# Side-chain changes in a minibinder against a Chitinophaga PepSY-like protein

The starting design is a 93-residue minibinder that lays its second and third helices across the strands of its target, a beta-lactamase-inhibitor-like PepSY-like domain-containing protein from Chitinophaga. All structures here are computed models, and all outcomes are predictions drawn from them, not measurements.

Target: MKKTVLFLTAALLSTQLLFAGTKELEASSKLKTALDKEFAGASAIKWYSDDNKTFMARFTLREHSVTAYFDGDGNLLATRRYIQEDQLPLVVANKLAKRYPEEKIRWVVEFQSEGSLVYYVTLENASSWKVIKATSSGSLTVHQNMKKA

Starting design: EESSISLEQKGDVLILKFKVNDEEVKEMEKFIKRLKKRLGDNFRAEKDGNTYTVKIKDFSNSEDAHAYIFNRLAITKDNFSILMAELEELLSQ

From helix 2, the binder's Ala67, Phe70 and Ile75 rest on a largely hydrophobic target surface that includes Trp107, Val109, Tyr120, Trp129 and Val131. Helix 3 lies over the target's Tyr48, Met56 and Tyr69, and the binder's Glu86 forms a salt bridge with target Arg80. Each variant changes binder residues and is compared with the incumbent, the best design so far.

1. Ala85Ile, in helix 3, ranks higher and becomes the incumbent. Alanine only grazes the target's Met56, whereas isoleucine packs against Thr54, Phe55, Met56 and Tyr69. The binder shifts, trading some neighboring helix 3 contacts for new packing by helix 2. The larger hydrophobic side chain probably fills space that alanine leaves empty.

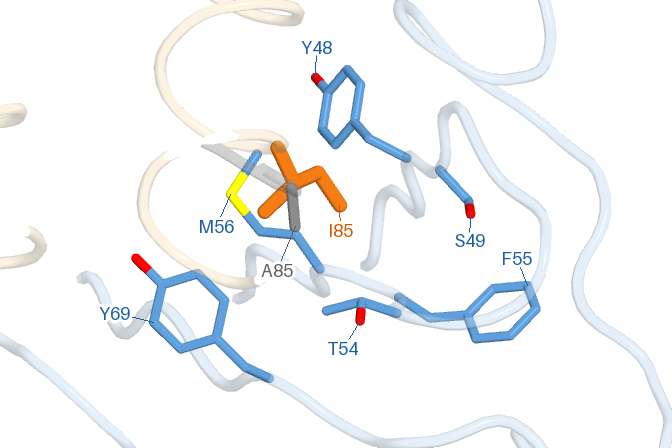
Ala85Ile beside target Thr54, Phe55, Met56 and Tyr69, with the old side chain gray, the new one orange and target residues blue. Only one of the repeated predictions is pictured each time, with dashes for its possible hydrogen bonds; the text goes by what most predictions agree on, which may be fewer bonds.

2. Ile5Trp, Arg34Asp and Phe70Leu together rank far lower, and no reliable complex is predicted. In the incumbent, Ile5 in strand 1 makes a backbone hydrogen bond to target Gln144, Arg34 in helix 1 pairs with Asp50, and Phe70 spans Trp129, Val131 and Gln144 through Met146. Reversing the charge near Asp50 or losing the broad ring could each be costly, but the effects cannot be separated.

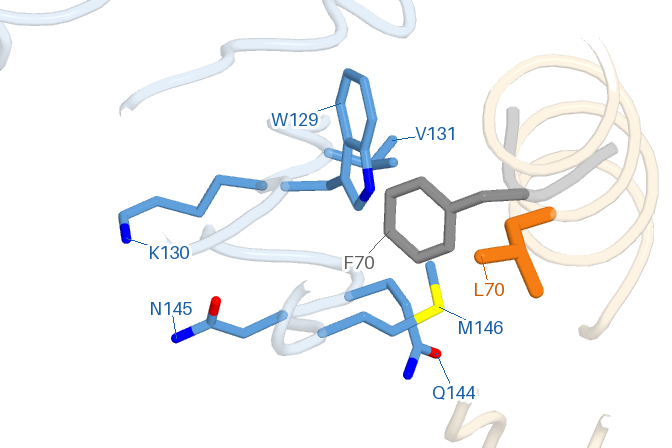
Phe70Leu with target Trp129, Val131, Gln144 and Met146.

3. The combination of Ile5Ser, Ile75Gln and Ile82Val also ranks far lower, leaving the binder's placement uncertain. Ile75 had packed on the target's Val109 and Tyr120, and Ile82 in helix 3 on Tyr69. Each change removes hydrophobic surface, which may weaken the interface or, at position 5, the binder's own fold.

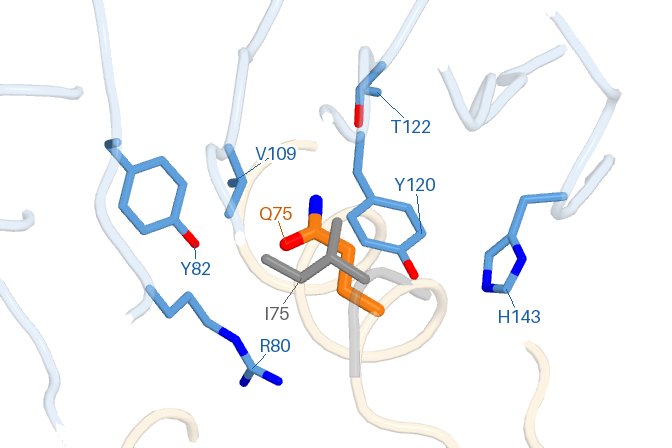
Ile75Gln with target Val109 and Tyr120.

4. With Ile5Leu, Lys10Glu and Glu88Leu, the variant ranks about level, and the incumbent stays. Leu5 keeps the backbone bond to target Gln144, and position 10 in strand 1 makes no lasting contact either way. Leu88 in helix 3 still touches the target's Asp50 without glutamate's like charge. Any benefit may be offset as the binder shifts and loses some packing on Tyr69 and Tyr82.

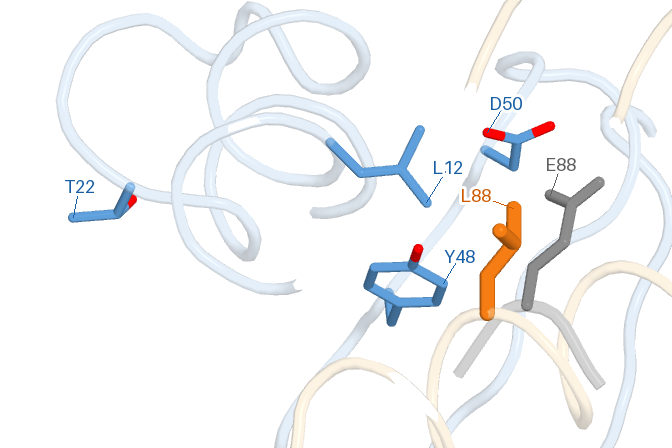
Glu88Leu with target Tyr48 and Asp50.

5. Ile82Val with Glu89Asn ranks far lower and yields no dependable model of the complex. Glu89 in helix 3 had lain on the target's Tyr48 and Met56 and paired with Arg58; asparagine is shorter and cannot form that salt bridge. Valine, meanwhile, offers Tyr69 less surface. Both variants containing Val82 fare badly, but neither isolates it.

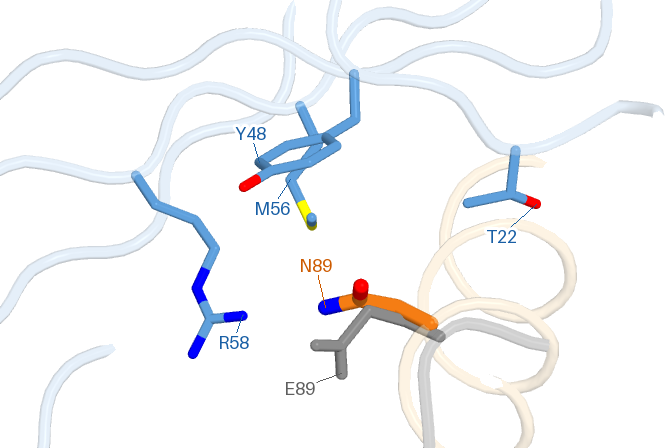
Glu89Asn with target Tyr48, Met56 and Arg58.

6. Asp78Ile, in the loop between helices 2 and 3, ranks lower. Aspartate forms a salt bridge with the target's Lys133, while isoleucine finds no stable partner. The binder moves, and its Phe70 and Asn71 lose contact with Trp129 and Tyr82, respectively. The loop may need aspartate for its shape as well as its charge.

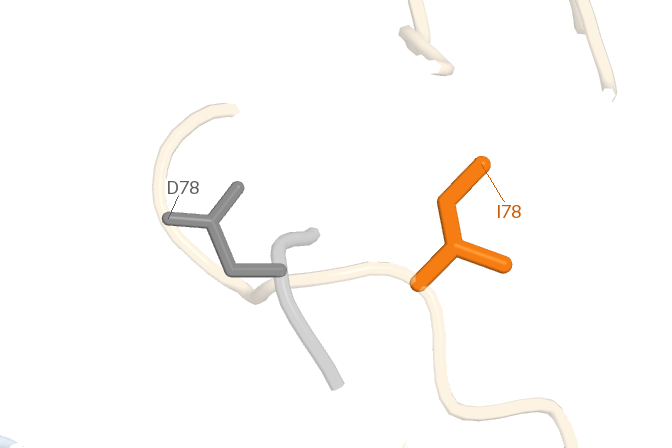
Asp78Ile, with the old binder laid onto the new pose and no target residue near enough to draw.

7. Glu63Met, Arg72Tyr and Ser92Asn rank far lower as a set, with no credible pose. Glu63, just before helix 2, had paired with the target's Lys148 while lying near the like-charged Glu124. Arg72 in helix 2 had been close to Arg58 and Arg80, and Ser92 in helix 3 only brushed Thr22. The lost salt bridge and the new aromatic ring are both possible causes.

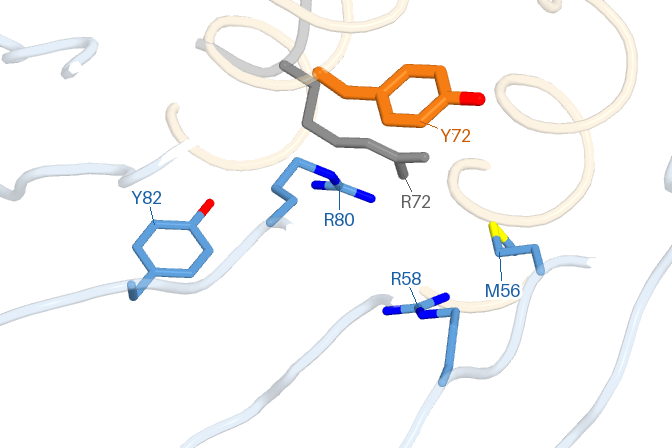
Arg72Tyr with target Arg58, Arg80 and Tyr82.

8. On its own, Ile75Asp ranks far lower, and the binder cannot be placed with confidence. A charge replaces the hydrocarbon that covered the target's Val109 and Tyr120, and burying it would cost favorable contact with water. This site probably needs a nonpolar side chain, a reading that also fits the glutamine in variant 3.

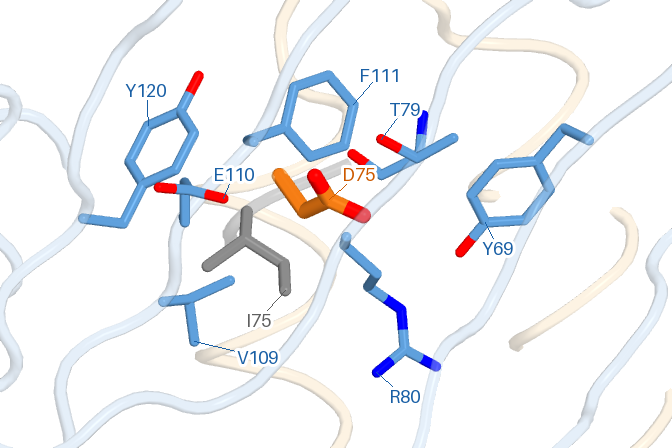
Ile75Asp, laid onto the earlier design's pose, with target Arg80, Val109 and Tyr120.

9. Leu7Phe in strand 1 ranks higher and is carried forward. Leucine packs on the target's Met146; phenylalanine keeps that contact and extends to Gln144. The pose adjusts, and the binder's Glu27 gains a salt bridge with Lys53. The wider ring plausibly covers this target strand more fully.

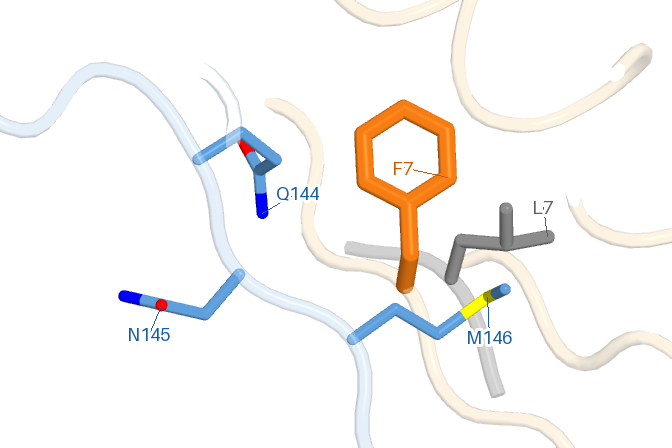
Leu7Phe, with the old binder laid onto the new pose, beside target Gln144, Asn145 and Met146.

10. Arg72Lys ranks far lower despite preserving the charge. Arginine packs against the target's Arg80, although it shares a positive charge with that residue and Arg58. Lysine loses the packing yet stays near Arg58. The binder shifts and, while gaining some contacts, loses Phe7's touch on Gln144 and the salt bridges to Asp50 and Lys53. Arginine's flat guanidinium group may supply a fit that lysine cannot.

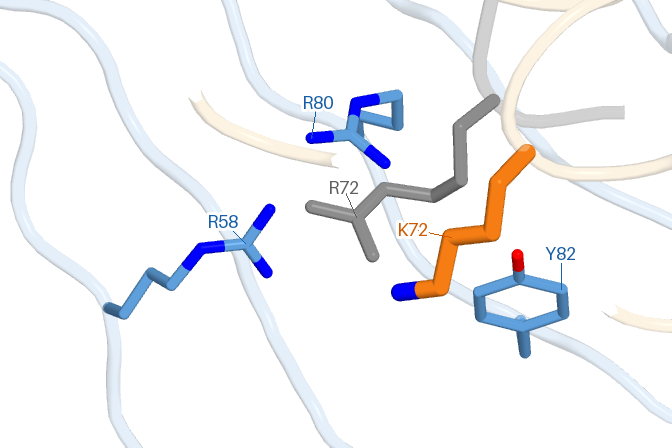
Arg72Lys with target Arg58 and Arg80.

11. The pair Lys30Arg and Tyr52Phe ranks higher, giving a new incumbent. Neither position, in helix 1 and strand 4 respectively, holds a contact with the target before or after. Salt bridges to the target's Lys53 and Lys133 even disappear, as does Ile85's packing on Tyr69. The contacts do not explain this gain.

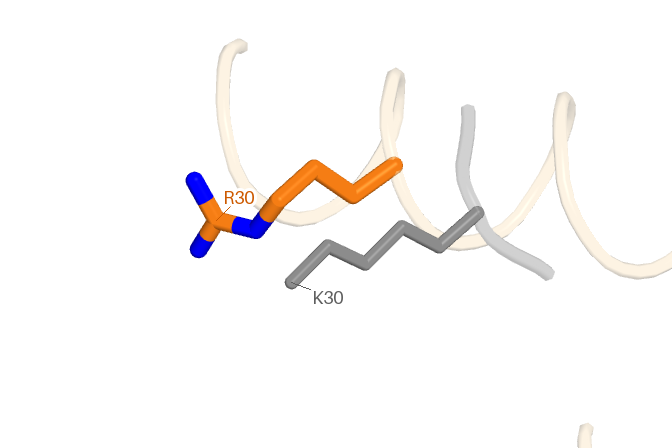
Lys30Arg, with no target residue close enough to draw.

12. His66Lys, in helix 2, ranks far lower. Histidine only skims the target's Met146, and lysine makes no persistent contact. However, the binder shifts, and strand 1 loses both its backbone bond to Gln144 and its packing on Met146. His66 may therefore help hold that strand in position.

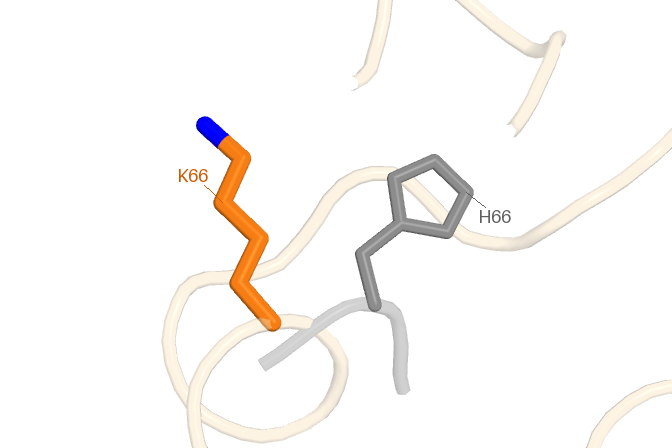
His66Lys, with the old binder laid onto the new pose and no target residue within drawing range.

13. Asn71Gln, in helix 2, leaves the rank essentially unchanged and is not adopted. Both amides hydrogen-bond to the target's Tyr82 and pack on Tyr82 and Trp107. The longer glutamine exchanges a hydrogen bond with Thr122 for packing against it, apparently an even trade.

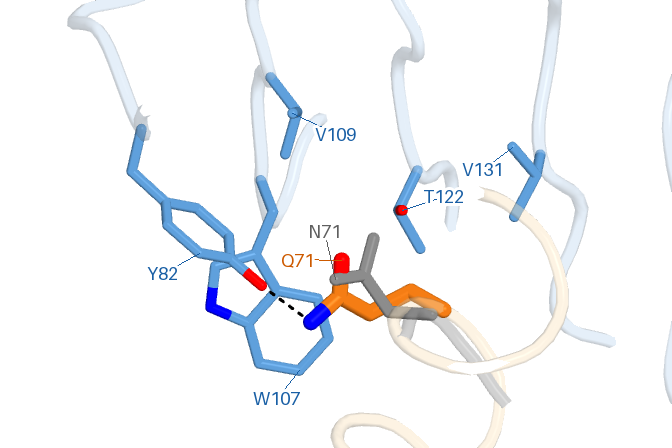
Asn71Gln with target Tyr82, Trp107 and Thr122.

14. Phe31Leu, Asp64Tyr and Asn71Gln together rank higher, and all three are kept. In helix 2, Asp64's salt bridge with the target's Arg106 gives way to a tyrosine that hydrogen-bonds to Arg106 and packs on it and Trp129. Leu31 in helix 1 just reaches Asp50, where phenylalanine had no steady contact, and Gln71 behaves as in variant 13. Tyr64's added packing is a plausible source of the gain, although no variant tests it alone.

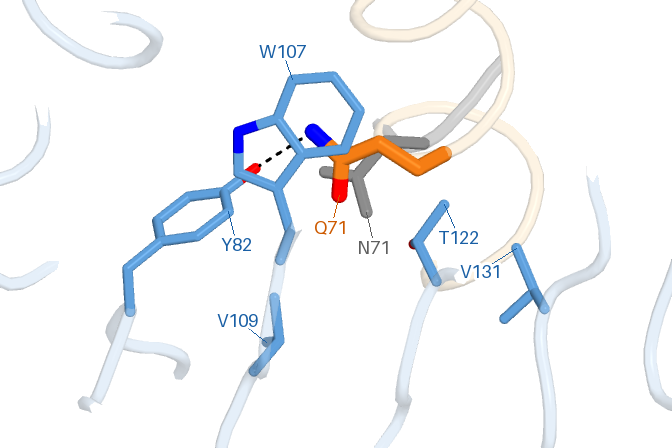
Asn71Gln in this combined variant, with target Tyr82, Trp107 and Thr122.

15. Ala67Arg ranks far lower, and the prediction settles on no trustworthy pose. Alanine's methyl group fits against the target's Trp107 and Trp129. A long, charged side chain probably cannot occupy this space without pushing helix 2 away.

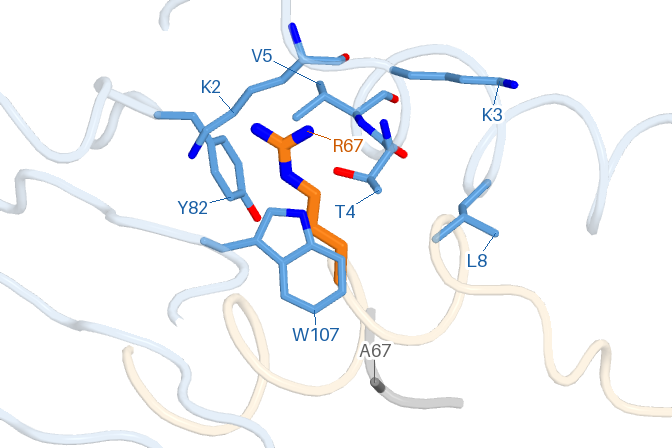
Ala67Arg, laid onto the earlier design's pose, with target Val5, Leu8, Tyr82 and Trp107.

The best design overall is variant 14, which carries Leu7Phe, Lys30Arg, Phe31Leu, Tyr52Phe, Asp64Tyr, Asn71Gln and Ala85Ile. It ranks far higher than the starting design, and its interface is predicted with confidence.

Final design: EESSISFEQKGDVLILKFKVNDEEVKEMERLIKRLKKRLGDNFRAEKDGNTFTVKIKDFSNSEYAHAYIFQRLAITKDNFSILMIELEELLSQ

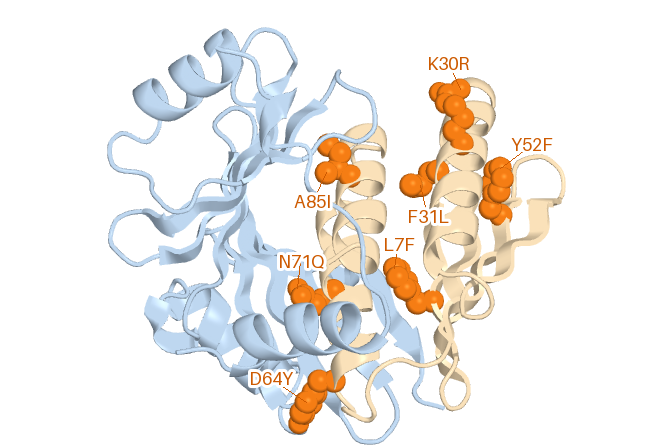
The final complex, with the target pale blue, the binder pale orange and side chains that differ from the start as orange spheres.

The predictions favor a binder that covers the target's strands with closely fitted hydrophobic side chains: isoleucine at binder position 85 over Met56, isoleucine at 75 over Val109 and Tyr120, phenylalanine at 7 against Gln144 and Met146, and a small alanine at 67 against Trp107 and Trp129. They also favor keeping the binder's His66, Arg72 and Asp78, while either amide serves at 71. Support for its Tyr64, Phe70, Ile82 and the salt-bridging Arg34 and Glu89 is less direct, since these were changed only in combinations. The models argue against a charge at 75, a long charged residue at 67 and a hydrophobic one at 78, and against treating lysine as a substitute for arginine beside the target's Arg80.